# Nanobody recognition of ribosome-binding factor A

Target, ribosome-binding factor A from the Parcubacteria group: MKTTKAEKMREAIRHAAAEFMAEASNRTSLVTVTNVHLAKRGDSATVLITVFPDDKEKEALEFASRQGGALRDFISKRISLQRVPYISFALDVGEKNRQKLDELSNS

Starting nanobody, numbered sequentially rather than by an antibody scheme: QVQLVESVGGLVQPGDSLRLSCAASGPNFDRYSIAWFRQVPGKEREFVSHILPAGLTYYADSVEGRFTISRDSAKRTVYLQMNTLAPEDTAAYYCAAANGGLYAAYRQEWFDSWGQGTLVTVSS

Predicted complex (target, then binder):
Amino acid sequence: MKTTKAEKMREAIRHAAAEFMAEASNRTSLVTVTNVHLAKRGDSATVLITVFPDDKEKEALEFASRQGGALRDFISKRISLQRVPYISFALDVGEKNRQKLDELSNS
Amino acid sequence: QVQLVESVGGLVQPGDSLRLSCAASGPNFDRYSIAWFRQVPGKEREFVSHILPAGLTYYADSVEGRFTISRDSAKRTVYLQMNTLAPEDTAAYYCAAANGGLYAAYRQEWFDSWGQGTLVTVSS
Repeated sequence: MKTTKAEKMREAIRHAAAEFMAEASNRTSLVTVTNVHLAKRGDSATVLITVFPDDKEKEALEFASRQGGALRDFISKRISLQRVPYISFALDVGEKNRQKLDELSNS
Repeated sequence: QVQLVESVGGLVQPGDSLRLSCAASGPNFDRYSIAWFRQVPGKEREFVSHILPAGLTYYADSVEGRFTISRDSAKRTVYLQMNTLAPEDTAAYYCAAANGGLYAAYRQEWFDSWGQGTLVTVSS
């Protein structure tokens, strides 16, 4: 299996983000990291999340967004990268649609 | 504060293509999420397309496959390439920017900065 430098970096960021969010999560919502989209130049990354319940999505995104600097520090201590990308967060709308379809199918 | 200026729209025929641009001023252009919305008079503004800082893109179902959003960081400009235009695409098109760190693909209230809008008319 061939794994590119970009794929290795994306997976490293995904693992770190998931670990970080698990340690930083509060009890009012469940935030799950589902994927990371890395820019072609590697200078920015978007961490995709799902949030339960749905009415906590904005609050969770605001919380995660305030944690961008702390996450970058967390990554820099775990991964030897010369340059840690800028981190942003967004909802994984594709995963949300899949989860909704699964719920309907189970009825 | 980022300021947004849309290109001039136009009057086109069905099946034609048109490219809109949204020029942004202000620092950290690459960290903004930029979206296009459109509005037909008497209706609510609807989501068209969205590009996130890392280049991830989203499209409304009604335009997917026909419209393409892209970003040129050197020119600080976001483009909306609109192909196979139809009369139902007639609307005022607005670009919008979200403050860093908070992005959603579909909700206009999450966008803090808006352009003035530009009219695209697809004749019958």

All structures and binding outcomes here are computed predictions, with no affinity measurements behind them.

## Design 1

The binder edits R31D, G101M and Y103W are predicted to impair binding. Neither this design nor the starting nanobody can be placed reliably on the target, so contacts offer no explanation. The starting sequence remains the template for further edits.

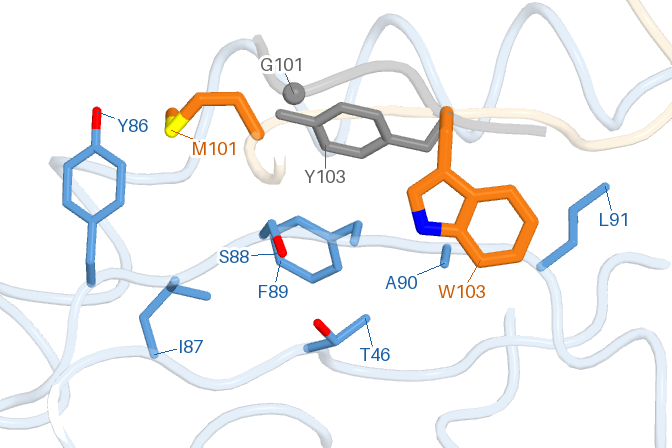
Y103W and G101M with target T46 and Y86 to L91, showing old side chains in gray, new ones in orange and target residues in blue. These views use one predicted model apiece and draw its polar contacts as dashes; a bond that most other predictions lack is treated as absent in the text.

## Design 2

With L52Y, A54S and Y103G, the nanobody is expected to be a much stronger binder, and it becomes the template. A well-defined complex emerges. In CDR2, Y52 lies against target T46 and A90, while S54 hydrogen-bonds to target H37 and T46 and fits against S44 and A45. In CDR3, G103 grazes target L61 and F89 to L91.

Serine offers a hydroxyl in very little space, and glycine may let the loop approach the target's strand, but the gain cannot be assigned to any one edit.

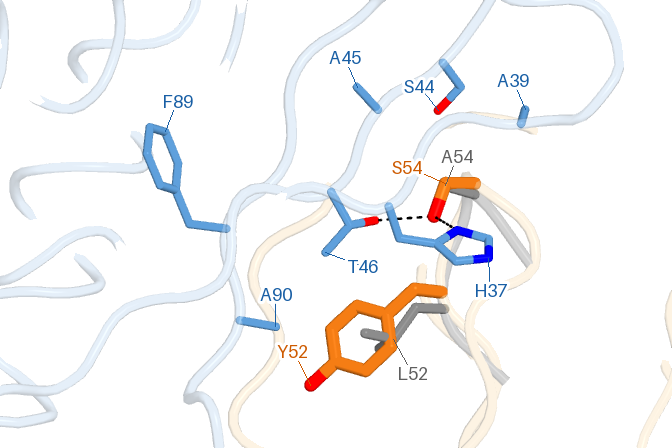
A54S and L52Y with target H37, S44, A45, T46 and A90.

## Design 3

The combination G101Q, L102W and W110Y scores below the template. Q101 reaches target S65 and Y86, and binder Y58 gains a hydrogen bond to the target's L91 backbone. However, W102 trades target L61 for E62, and Y110, though hydrogen-bonded to the target's K58 backbone, gives up the tryptophan's contacts with E57 and L61. Uncovering the hydrophobic L61 at both positions may cost more than the polar contacts return.

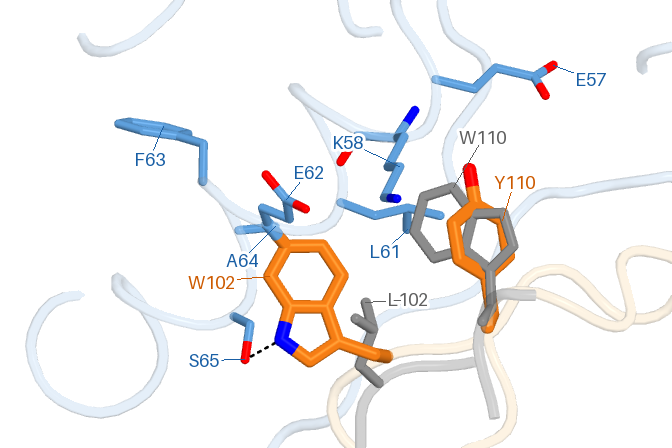
L102W and W110Y with target E57, K58, L61, E62 and S65.

## Design 4

Together, R31L, Y52H and Y106F are predicted to diminish binding sharply. In the template, R31 in CDR1 rests against target Y86, Y52 covers T46 and A90, and Y106 meets V93. The edited nanobody has no dependable binding orientation, so which change matters most is unknown.

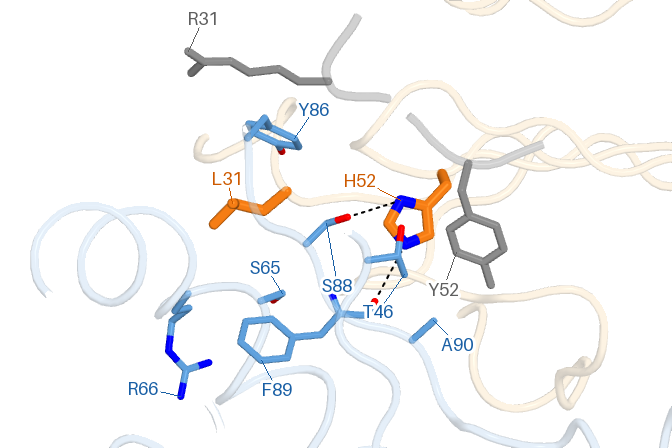
Y52H and R31L with target T46, Y86, S88 and A90.

## Design 5

G103N alone is predicted to impair binding. Where glycine makes only glancing contacts, asparagine hydrogen-bonds to the target's F89 backbone and touches A90, but binder W110 loses contact with target E57. A side chain here may shift the loop enough to outweigh an added hydrogen bond.

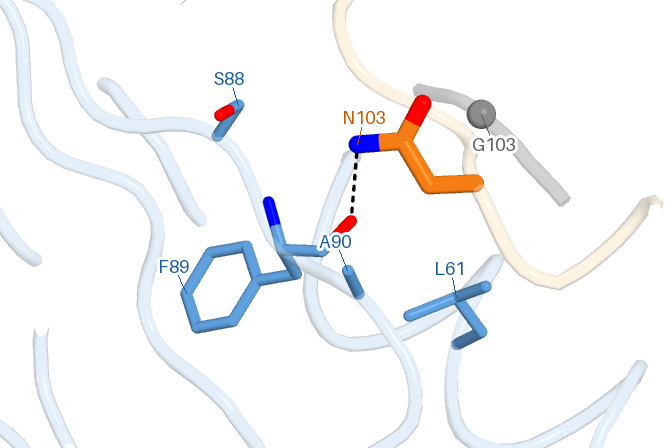
G103N with target L61, S88, F89 and A90.

## Design 6

P53K is expected to make a weaker binder. The template's proline only brushes target S44 and S88, yet with lysine the complex becomes uncertain. Such light contacts do not explain the result.

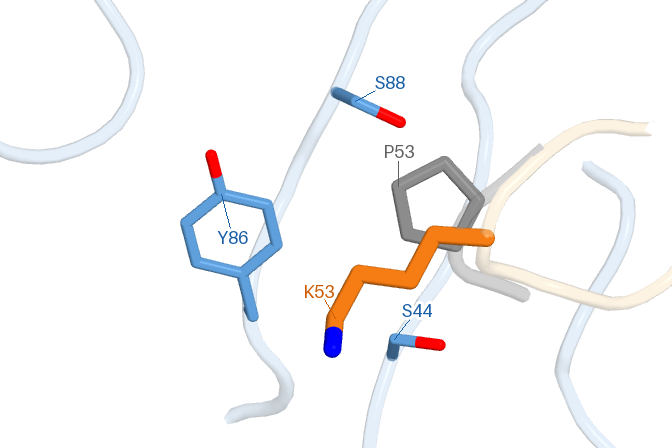
P53K with target S44, Y86 and S88.

## Design 7

The edits L56S, A104V and W110G score far below the template, and no convincing complex forms. In the template, L56 covers target H37, T46 and L48, W110 spans E57, K58 and L61, and A104 skims L91. Stripping hydrophobic surface from two patches at once is a plausible cause, although the bulkier valine may contribute.

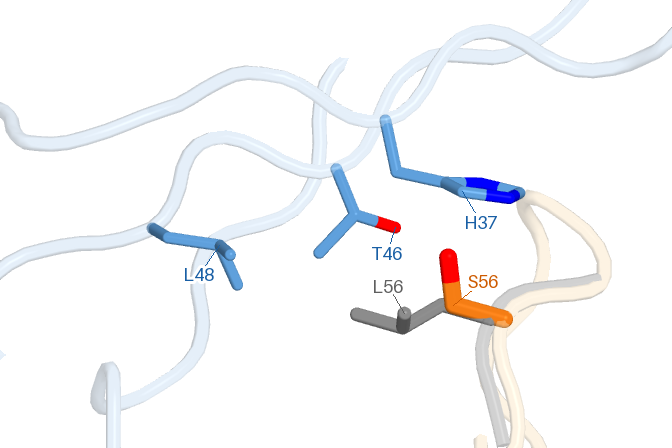
L56S, overlaid on the template's pose, with target H37, T46 and L48.

## Design 8

S54W is predicted to be severely damaging. The serine sits closely among target H37, S44, A45 and T46 and makes two hydrogen bonds, whereas the tryptophan design finds no reliable placement. The indole is probably too large for this space and cannot reproduce the hydroxyl's geometry.

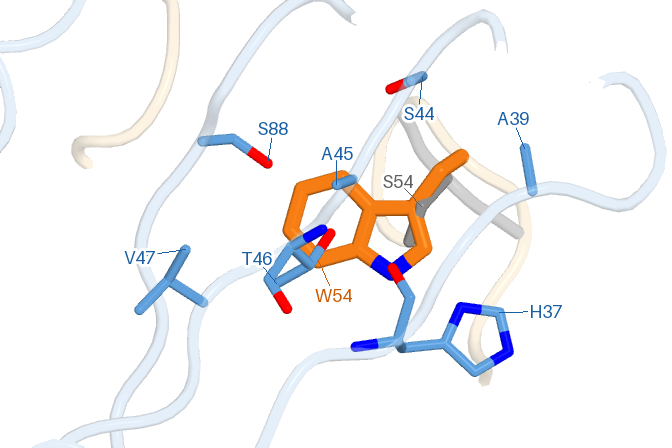
S54W, overlaid on the template's pose, with target H37, S44, A45 and T46.

## Design 9

S54H also scores far below the template, again without a trustworthy complex. Histidine can donate and accept hydrogen bonds, yet it does not replace serine between target H37 and T46. Polarity alone seems insufficient, and small size probably matters too.

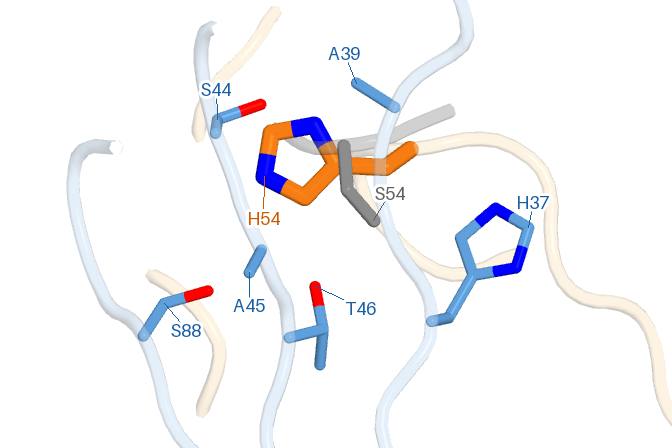
S54H with target H37, S44, A45 and T46.

## Design 10

P53Q is predicted to be tolerated, scoring level with the template, and is not kept. Glutamine skims target S44 and S88 as proline does, adding a light touch on T46, while binder L102 picks up target E62. Proline's rigidity thus appears dispensable. The earlier penalty for lysine may instead reflect its charge.

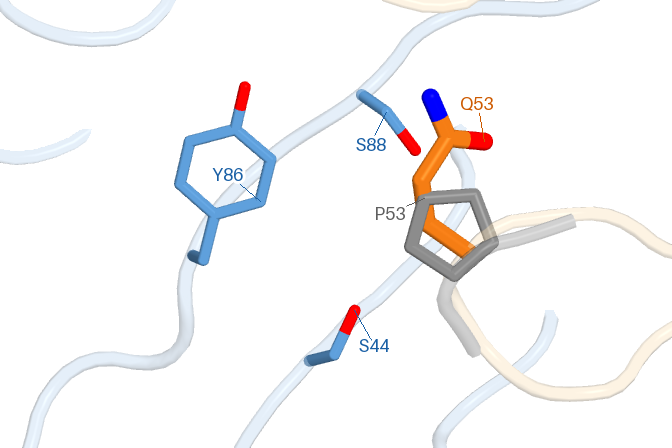
P53Q with target S44, Y86 and S88.

## Design 11

L102S, Y106R and W110F together are predicted to improve binding, giving a new template. Leucine at 102 lies against target L61 and S65, whereas serine hydrogen-bonds to S65 and the F89 backbone. F110 keeps the tryptophan's contacts with target K58 and L61, though not E57, and R106 retains only a trace of the tyrosine's contact with V93. Binder S54 adds a backbone hydrogen bond to target S44.

A small polar residue at 102 may seat CDR3 against the strand while phenylalanine keeps L61 covered, but the edits are not tested separately.

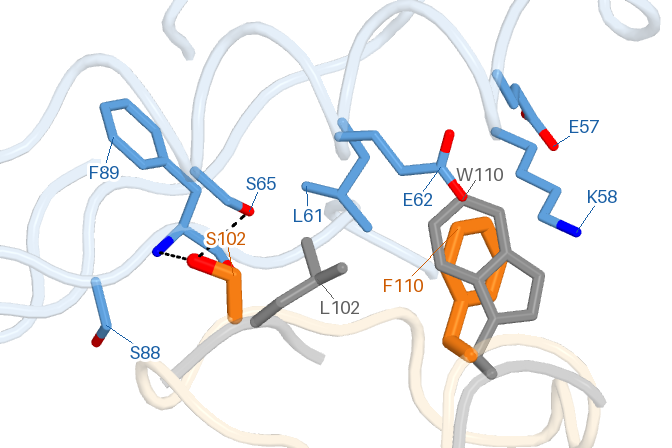
W110F and L102S with target K58, L61, S65 and F89.

## Design 12

With Y52F, G103D and R107K, the nanobody is expected to be a weaker binder. F52 preserves the contacts with target T46 and A90. However, D103 loses the backbone-to-backbone hydrogen bond that G103 makes with target F89 in this template, and K107 fails to sustain arginine's salt bridge to target E57. Binder S54 and S102 also loosen their hold on target H37 and S65, respectively. The result fits a preference for glycine at 103, although the losses are spread across both loops.

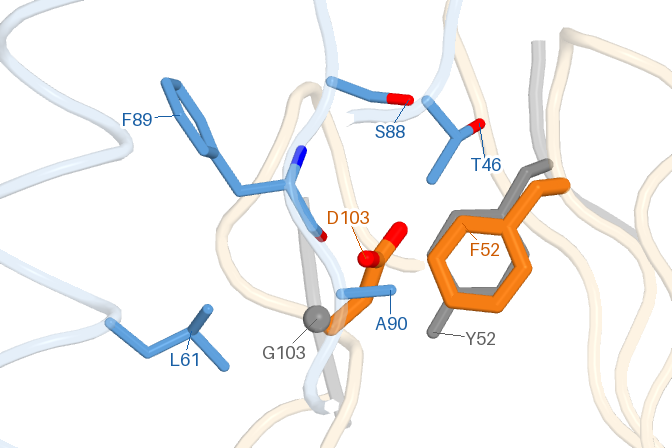
Y52F and G103D with target T46, L61, F89 and A90.

## Design 13

G55P is predicted to diminish binding greatly and leaves the binding mode unresolved. The glycine makes only marginal contact with target H37, so the likelier cause is conformational. Proline restricts the backbone and may distort the turn that presents binder S54 and L56.

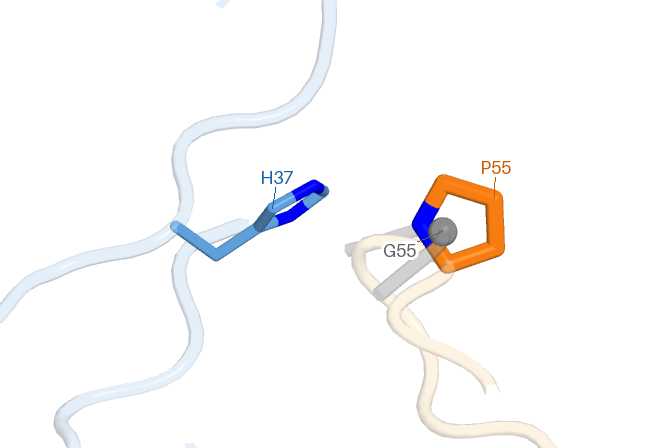
G55P with target H37.

## Design 14

Y58V scores far below the template. Tyrosine rests against target V93, which the shorter valine scarcely reaches. Binder S102 also loses its hydrogen bonds to target S65 and F89, along with its packing against F89. This CDR2 ring therefore seems to help position CDR3 as well.

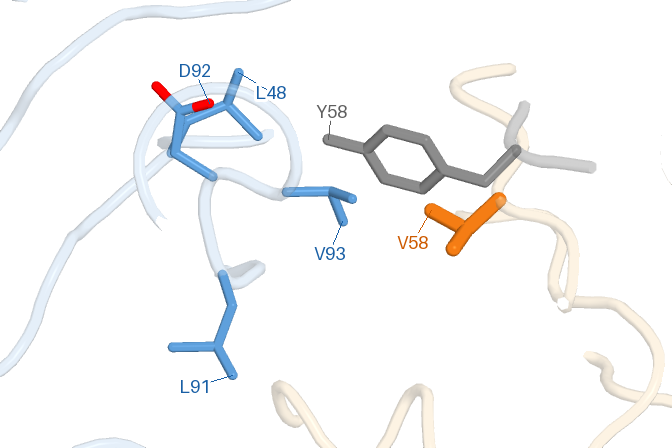
Y58V with target L48, L91, D92 and V93.

## Design 15

The set R31T, S54Y and S102Q is predicted to be very damaging, and yields no credible complex. It replaces the arginine beside target Y86 and enlarges both hydrogen-bonding serines. Given the earlier results with rings at 54, tyrosine could account for the decline, but the other edits cannot be cleared.

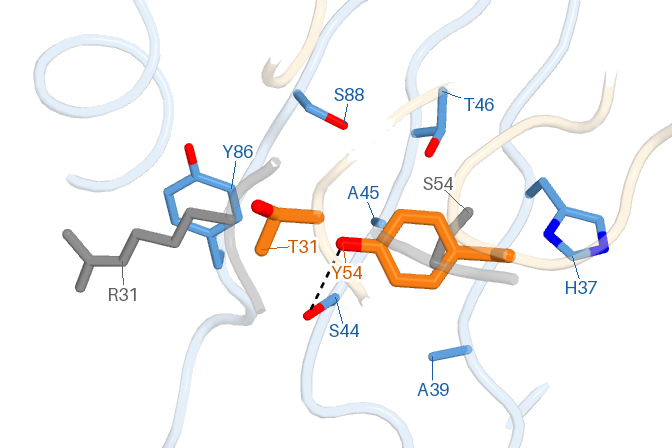
S54Y and R31T with target H37, S44, T46 and Y86.

## Design 16

R107Y is predicted to boost binding greatly, and this design becomes the template. Arginine's salt bridge to target E57 gives way to a tyrosine that hydrogen-bonds to E57 and lies against both E57 and K58. Binder R106 takes over the salt bridge, and binder E109 forms another with target K58. F110 shifts from target K58 to E62, and S102 loses its hydrogen bond to target S65.

The ring probably suits this helix because it covers the aliphatic stems of charged side chains while leaving their tips free to pair with neighboring binder residues.

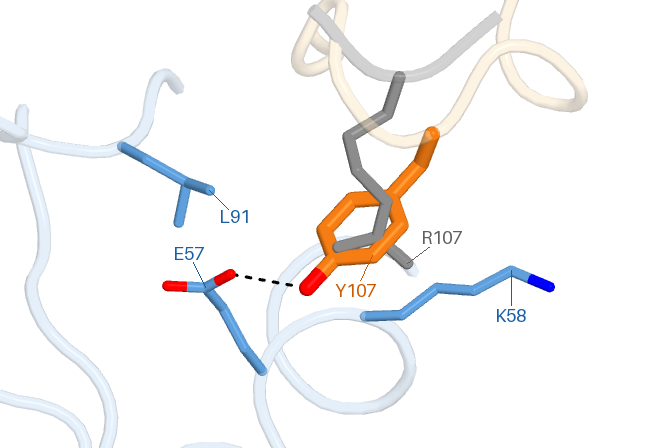
R107Y with target E57, K58 and L91, the previous binder overlaid on the new pose.

## Design 17

Y52N, S54N and Y58F are expected to give a far weaker binder, whose placement is uncertain. The edits remove the ring over target T46 and A90, enlarge the serine beside H37, and delete the Y58 hydroxyl, the likely source of this template's hydrogen bond to the target's L91 backbone. Any of these could contribute.

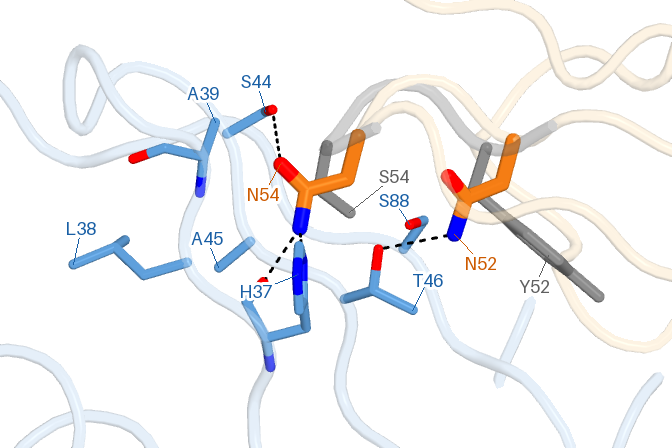
S54N and Y52N with target H37, S44, T46 and A90.

## Design 18

L56Q, E109Y and F110D are predicted to impair binding severely, with no settled complex. In the template, L56 covers target H37, T46 and L48, E109 pairs with K58, and F110 lies over L61 and E62. Removing the glutamate forfeits a salt bridge, and aspartate at 110 would face a leucine and a like charge, though the individual costs are unknown.

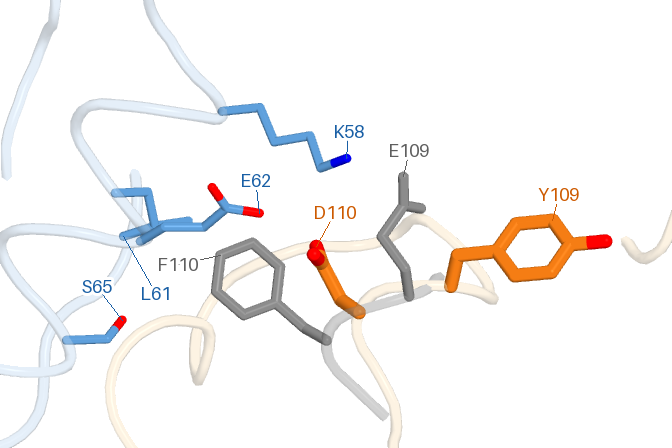
F110D and E109Y, overlaid on the template's pose, with target K58, L61 and E62.

## What the target favors

Design 16 is the best overall and is expected to be a far stronger binder than the start. It carries L52Y, A54S, L102S, Y103G, Y106R, R107Y and W110F.

Final sequence: QVQLVESVGGLVQPGDSLRLSCAASGPNFDRYSIAWFRQVPGKEREFVSHIYPSGLTYYADSVEGRFTISRDSAKRTVYLQMNTLAPEDTAAYYCAAANGGSGAARYQEFFDSWGQGTLVTVSS

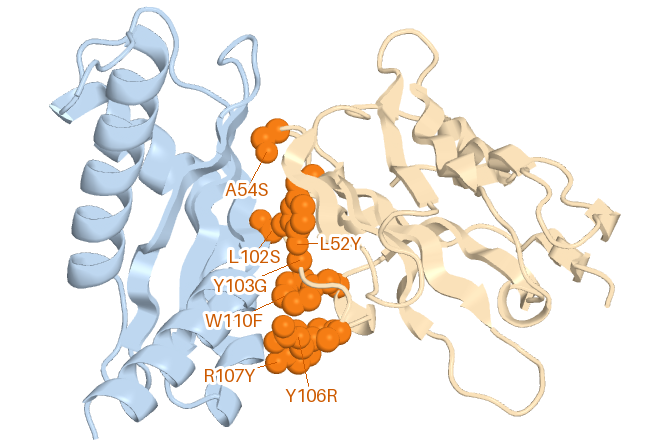
The final complex, with the target pale blue, the binder pale orange and side chains that differ from the start as orange spheres.

On the target's strands, the predictions favor a small hydroxyl at binder position 54, bonding to target H37 and T46, followed by a flexible G55. Around these, binder Y52, L56 and Y58 supply aromatic and hydrophobic cover for target T46, L48, A90 and V93, while binder R31 rests against target Y86. In CDR3, the small residues G100, S102 and G103 hydrogen-bond along the strand at target Y86 and F89.

On the target's helix, the predictions favor rings combined with complementary charges. Binder Y107 lies over target E57 and K58, and F110 over L61 and E62, while binder R106 and E109 pair with E57 and K58, respectively.

Single edits argue against bulk at binder position 54, proline at 55, lysine at 53, asparagine at 103 and shortening Y58 to valine. Combined edits suggest, less firmly, avoiding other side chains at 103 and any loss of hydrophobic surface at 52, 56 and 110 that leaves these target patches uncovered.